# Substitutions in a minibinder against a Streptomyces primase/polymerase domain protein

Target sequence: MTDMNEPWTAPPGDGTAVVPIGDVWDVVEAPAETAAWVRQLRRVEAPAIVDPRQGRAWWLIPRGSANPTAWLWHQLQPTVVVRTSGSLIVPHAARSDGLRWVKPHPWGGTYLAQPERLAAVLTLLRSATAARRASVSPFYARGDTDAGPG

Starting binder, 92 residues: MSEKEKKAEKIFMLQLKAAAELLKAMDSLDKKAQRFLTILLHKFLNFGDKISEEKIIEEGKEIVKNEKVDTEKALKIFYEFAKEMRKIRKLQ

The predicted pose of the binder on its target:
């Protein structure tokens, strides 16, 4: 059930919940290192869910909001994937260990990212990281459990 | 080599600086203009060595033709970014 007048927020507490994708929001999934750089750029006002053990990160976007630029999101594959179905393990707002929200600083409390701005940031980061492929990043050396393309 | 790694890191940081400037300027655009700029950015970064800047802009305008997009300010931002990126690519 979508409340058109109230923005979605994570439940309070320090646990997790399994939440369906596609009811209120869709998901943009990327490597955790990508999310660290997104935060460094300070141009995405929504937090990312980060799982340091998997080396993965997720942003929430409004349901269906990737559709107008689906071809653009397709171009970011396989590193970045938009998910519109299935479920996501969502940390509660106060969870501080493991799977958790990594918030921008400062943070205005908005959980859903603007898809066009997120896509722009991710596109710029992909372009920039192509030049660094021969270099070992601290995140890949420490937390990359996914043997992705690198 | 240490010198190769230093060069790659310098190029990466220059690209991030150009990205940060573009993203800051992007804040001045409304949502439709931001979408238009994002389309141009994506085409430039993926195909900019294969198609001209003029073709990229033409294709971007076609994609948003029914959206009543004010393209002028977005194009200024795109041109500045494209210029900086071309300078950086010459260092590679």
């Amino acid at each position: 059930m979508t409340d058109m007048n109230e923005p979605w927020t994570a439940p309070p507490g320090d646990g997790t919940a399994v939440v369906p994708i596609g009811d209120v929001w869709d998901v943009v999934e990327a490597p955790a290192e990508t999310a660290a750089w997104v935060r460094q750029l300070r141009r995405v006002e929504a937090p990312a869910i980060v799982d340091p053990r998997q080396g993965r990160a997720w942003w929430l976007i409004p349901r269906g909001s990737a559709n107008p630029t689906a071809w653009l999101w397709h171009q970011l594959q396989p590193t970045v994937v938009v998910r519109t179905s299935g479920s996501l393990i969502v940390p509660h707002a106060a969870r501080s260990d493991g799977l958790r929200w990594v918030k921008p600083h400062p943070w205005g409390g908005t959980y859903l990212a603007q898809p066009e701005r997120l896509a722009a940031v991710l596109t710029l980061l992909r372009s920039a990281t192509a030049a660094r492929r021969a270099s070992v990043s601290p995140f890949y050396a420490r937390g990359d459990t996914d043997a992705g393309p690198g | 080599m240490s010198e190769k790694e230093k060069k790659a890191e310098k190029i990466f940081m220059l690209q991030l600086k150009a990205a940060a400037e573009l993203l800051k300027a992007m804040d001045s655009l409304d949502k439709k203009a931001q979408r238009f700029l994002t389309i141009l950015l994506h085409k430039f970064l993926n195909f900019g060595d294969k198609i001209s800047e003029e073709k990229i802009i033409e294709e971007g305008k076609e994609i948003v033709k029914n959206e009543k997009v004010d393209t002028e300010k977005a194009l200024k931002i795109f041109y500045e970014f494209a210029k900086e990126m071309r300078k950086i690519r010459k260092l590679q």

The target is a DNA primase/polymerase bifunctional N-terminal domain-containing protein from Streptomyces, possibly one domain of it. The site is mostly helical. Target A120, V121, L124 and A128 form a nonpolar face beside W37, with E116, R117 and R43 toward one end, R132 toward the other, and W71, L72 and Q75 along one side.

Binder helix 1 runs along this face, between salt bridges from its E9 to target R132 and its D27 to target R117. Helix 2 covers the side toward target W71. All structures and binding outcomes here are computer predictions, not laboratory measurements. Each design is compared with the working design, the best one up to that point.

## Design 1: M26Q

M26Q, in helix 1, is predicted to impair binding. The methionine rests against target A120, whereas glutamine only grazes A120 and R117, and binder I63 loses contact with target W71. A polar amide is probably a poorer partner for the alanine's methyl group.

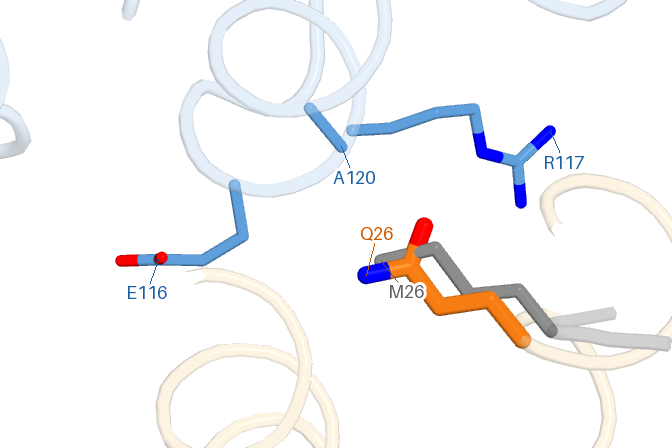
M26Q beside target E116, R117 and A120, with the old side chain gray, the new one orange and target residues blue. In every panel, a dashed line is a polar contact in that particular model; only those that persist from model to model count as bonds in the text.

## Design 2: L23Y

L23Y brings a large predicted loss. In helix 1, L23 nestles among target R43, V121 and L124, and its backbone hydrogen-bonds to R117. The tyrosine variant cannot be placed reliably, so its contacts are unknown, but the site may be too tight for a large ring with a polar tip.

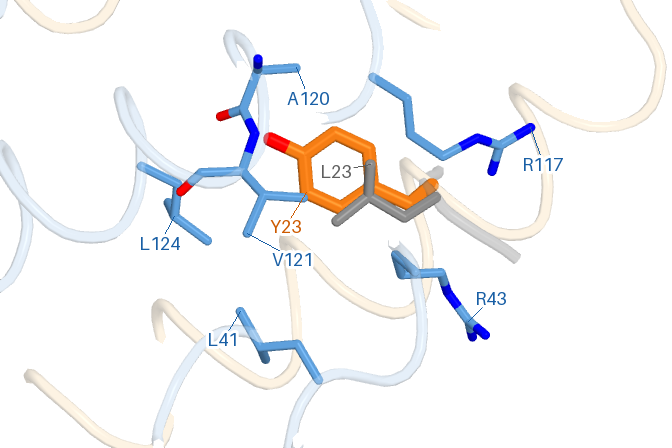
L23Y with target L41, R43, R117, A120, V121 and L124.

## Design 3: L16K

L16K, also in helix 1, is predicted to impair binding severely. Leucine lies against target W37, and lysine trades that contact for a hydrogen bond to target Q40. Binder L22 gains contact with target L124, while binder I63 leaves target W71. The hydrogen bond apparently cannot repay the cost of replacing nonpolar packing with a charge.

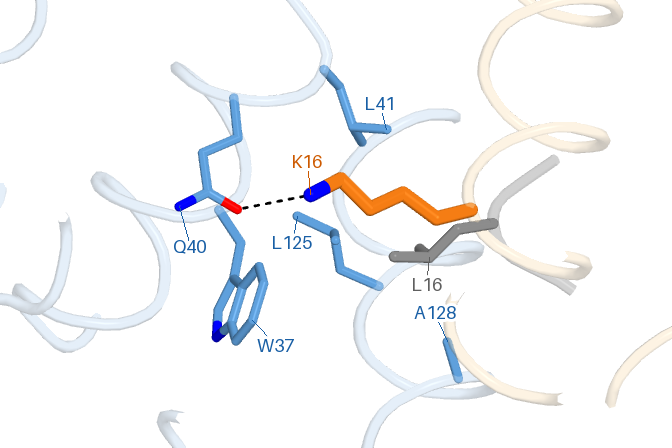
L16K with target W37, Q40, L41, L125 and A128.

## Design 4: L23E

With L23E, the predicted loss is large. No reliable pose emerges to compare with leucine's contacts at target R43, V121 and L124. Although glutamate might seem suited to the nearby arginines, this result and L23Y together suggest that the position needs a nonpolar side chain of moderate size.

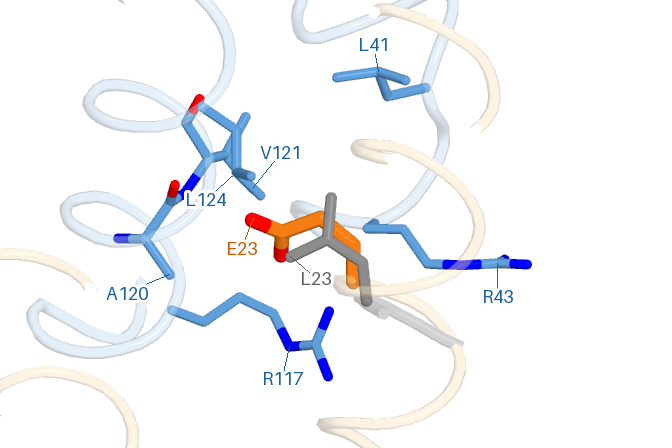
L23E laid onto the earlier design's pose, with target L41, R43, R117, A120, V121 and L124.

## Design 5: K31R, Q34E, L45F, N46S

Together, K31R, Q34E, L45F and N46S in helix 2 are predicted to impair binding. R31 stays as peripheral as the lysine, and E34 gains a salt bridge to target R117. F45 keeps target L124 and S127 but loses T123, while S46 gives up the hydrogen bond to target R126. Binder L23 also loses its backbone bond to R117, and binder I63 its contact with W71. These losses may outweigh the new salt bridge, though no single substitution can be blamed.

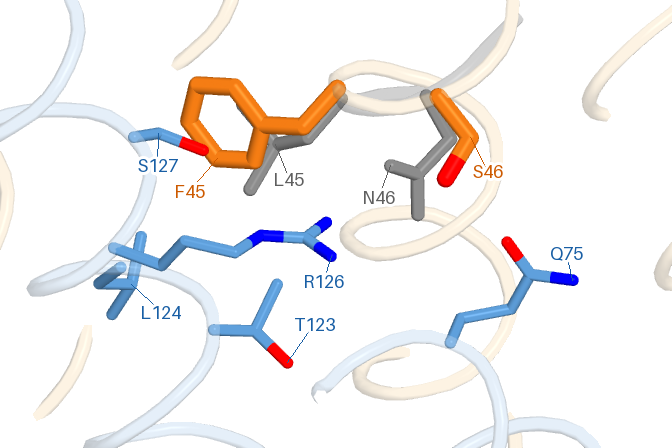
L45F and N46S with target Q75, T123, L124, R126 and S127.

## Design 6: I39L

I39L leaves predicted binding essentially unchanged. Either isomer lies against target W71 from helix 2, and binder I63 loses its contact with that ring at no evident cost. The tryptophan seems to accept both shapes, and the working design keeps I39.

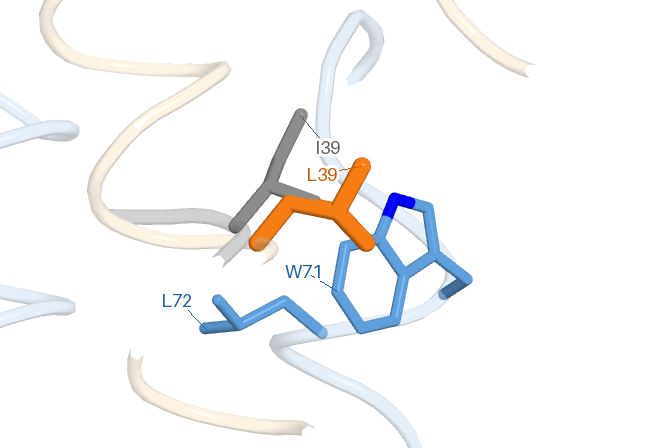
I39L beside target W71 and L72.

## Design 7: E5P, K31Y, I39Q, F81L

Combining E5P, K31Y, I39Q and F81L gives a large predicted loss. P5 loses a glancing contact with target S135, Y31 only brushes target Q114 and E116 as lysine does, and Q39 still meets target W71. In helix 4, L81 no longer reaches target L124. Binder M13 and L16 gain contacts with target W37 and L125, respectively, but the L23 backbone bond and the I63 contact disappear. A proline in helix 1, a polar group against W71 and reduced cover of L124 are all plausible causes that this design cannot separate.

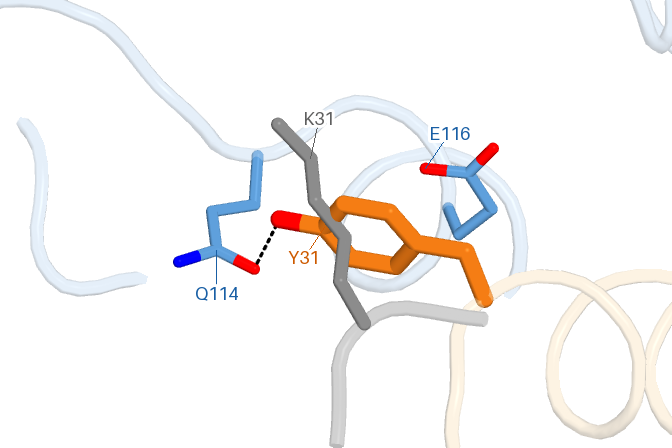
K31Y beside target Q114 and E116.

## Design 8: H42E

H42E, in helix 2, is predicted to impair binding. Histidine sits among target L72, Q75 and T123, while glutamate touches W71, L72 and Q75. Losing T123, or placing a full negative charge in this uncharged cleft, may account for the result.

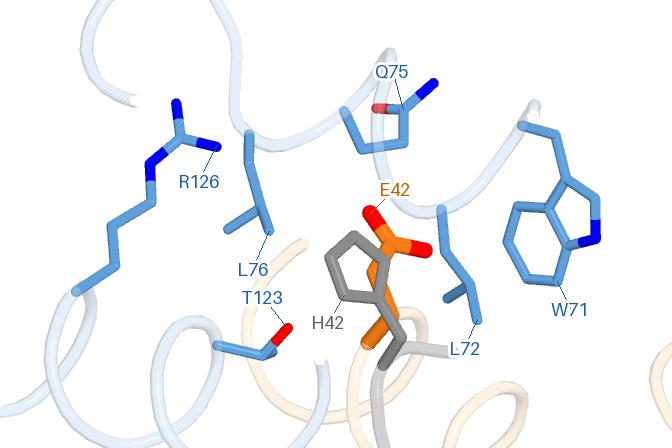
H42E with target W71, L72, Q75, L76, T123 and R126.

## Design 9: D27E, Q34F, K43E, Q92N

D27E, Q34F, K43E and Q92N add up to a predicted loss. E27 forms salt bridges with both target R43 and R117, and F34 spreads over target E116, R117 and A120, where glutamine only skims R117. Binder E43 keeps the contact with target W71, and the terminal N92 remains marginal. Binder L22 gains target L124, but L23 loses its backbone bond and M26 leaves target A120. With changes in both directions, the contacts do not clearly explain the outcome.

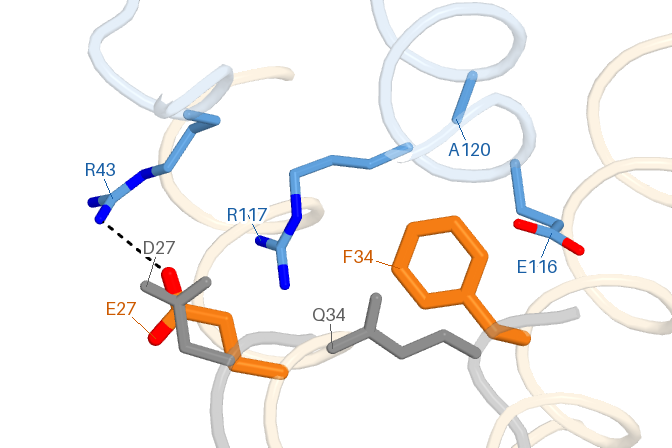
Q34F and D27E with target R43, E116, R117 and A120.

## Design 10: Q15M, L16F, L41M, H42L

The set Q15M, L16F, L41M and H42L is predicted to impair binding. Three of the new side chains reach more of the target: M15 adds S127 and A131, F16 adds Q40, L41 and L125, and M41 adds A120. L42 keeps target L72 and T123 but loses Q75. Binder A8 and N46 also gain contacts, while M26 and T38 leave target A120 and L23 loses its backbone bond. The added bulk may shift the helices, so broader contact need not mean a better fit.

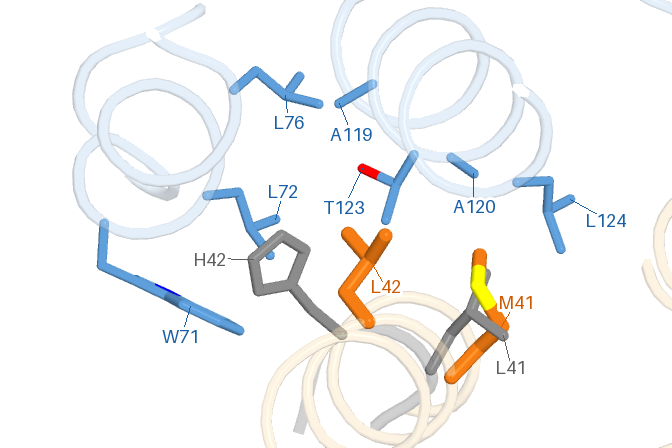
H42L and L41M with target W71, L72, L76, A119, A120, T123 and L124.

## Design 11: F81W

F81W is predicted to improve binding. Both rings reach from helix 4 to target L124, so the contact partner alone does not explain the gain. The larger indole may cover the leucine more fully or better support the binder's core. W81 is carried forward in the new working design.

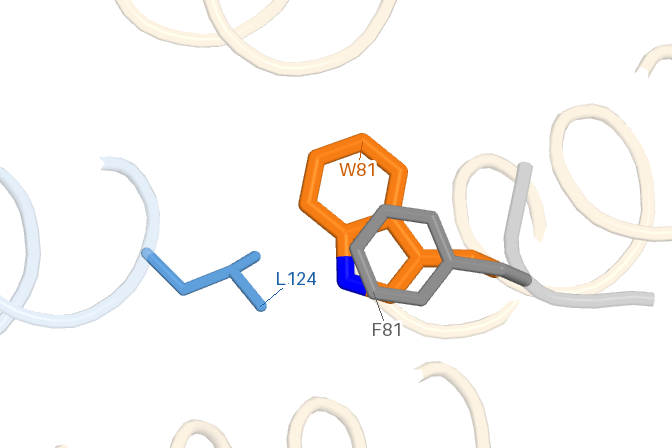
F81W beside target L124.

## Design 12: L16W, L22K, T38F, W81M

A large predicted loss follows from L16W, L22K, T38F and W81M. In the working design, L16 meets target W37 and L41, L22 grazes target L124, T38 lies on target A119 and A120, and W81 covers L124. The variant has no dependable pose. Crowding at positions 16 and 38, a charge near L124 and removal of the indole at 81 could each contribute.

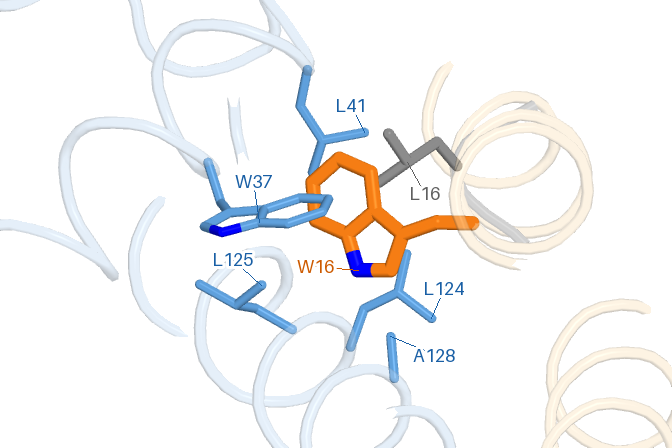
L16W with target W37, L41, L124, L125 and A128.

## Design 13: H42Q

H42Q yields a predicted gain. In the working design, histidine touches target W71, Q75 and T123. Glutamine fits against L72, Q75 and T123, and hydrogen-bonds to both T123 and the L72 backbone. Glutamate, with nearly the same shape, gives a predicted loss in the earlier F81 background, which suggests that this cleft favors a neutral, flexible hydrogen-bond donor. Q42 joins W81 in the working design.

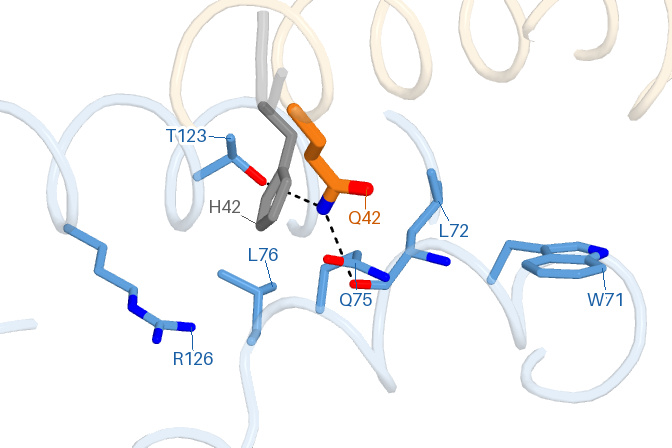
H42Q with target W71, L72, Q75, L76, T123 and R126.

## Design 14: K43V

K43V makes little difference to predicted binding. This helix 2 lysine has no consistent target partner in the working design, and valine only skims target W71, which binder Q42 now also touches. The position appears peripheral, and K43 stays.

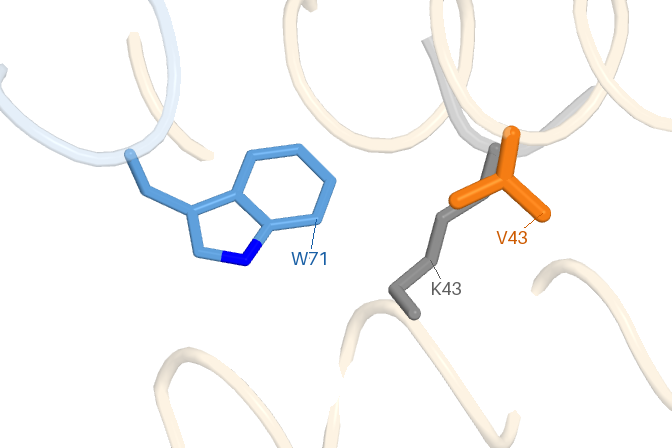
K43V beside target W71.

## Design 15: A20D, T38V, L41I, F47Y

Together, A20D, T38V, L41I and F47Y are predicted to improve binding. In helix 1, A20 hardly reaches target L41 and R43, whereas D20 forms a salt bridge with R43. In helix 2, V38 keeps threonine's contacts with target L72 and A120, with a methyl replacing the hydroxyl. I41 has looser contact with target L124 than leucine does, and neither ring at 47 steadily engages the target. The salt bridge and the nonpolar match at 38 are plausible contributors, but neither is tested alone. All four substitutions are carried forward.

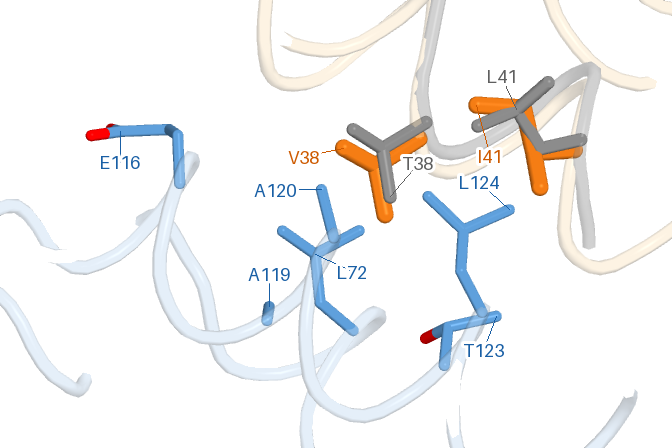
T38V and L41I with target L72, E116, A119, A120, T123 and L124.

## Final design: A20D, T38V, L41I, H42Q, F47Y, F81W

Design 15 is the best overall, with a large predicted gain over the start and a confidently modelled interface.

Final sequence: MSEKEKKAEKIFMLQLKAADELLKAMDSLDKKAQRFLVILIQKFLNYGDKISEEKIIEEGKEIVKNEKVDTEKALKIFYEWAKEMRKIRKLQ

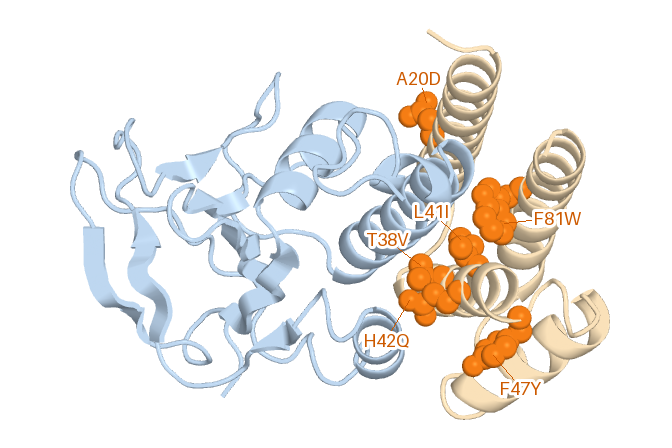
The whole final complex, with the target pale blue, the binder pale orange and side chains that differ from the start as orange spheres.

## What this target wants from a binder

The predictions favor a closely fitted nonpolar center. Binder F12 and L16 cover target W37, A19 and L23 meet target L124, and M26 and V38 rest on target A120. Tryptophan is preferred to phenylalanine at binder position 81, also against L124, while either isoleucine or leucine serves at 39, against target W71.

Around that center, the favored design uses a neutral amide at 42 to hydrogen-bond with target T123 and the L72 backbone. Its acidic E9, D20 and D27 pair with target R132, R43 and R117, respectively, and its R35 pairs with target E116.

The predictions disfavor lysine at binder position 16, tyrosine or glutamate at 23, glutamine at 26 and glutamate at 42. They also suggest caution with added bulk or extra salt bridges that come at the expense of helix 1's contacts with target R117 and A120.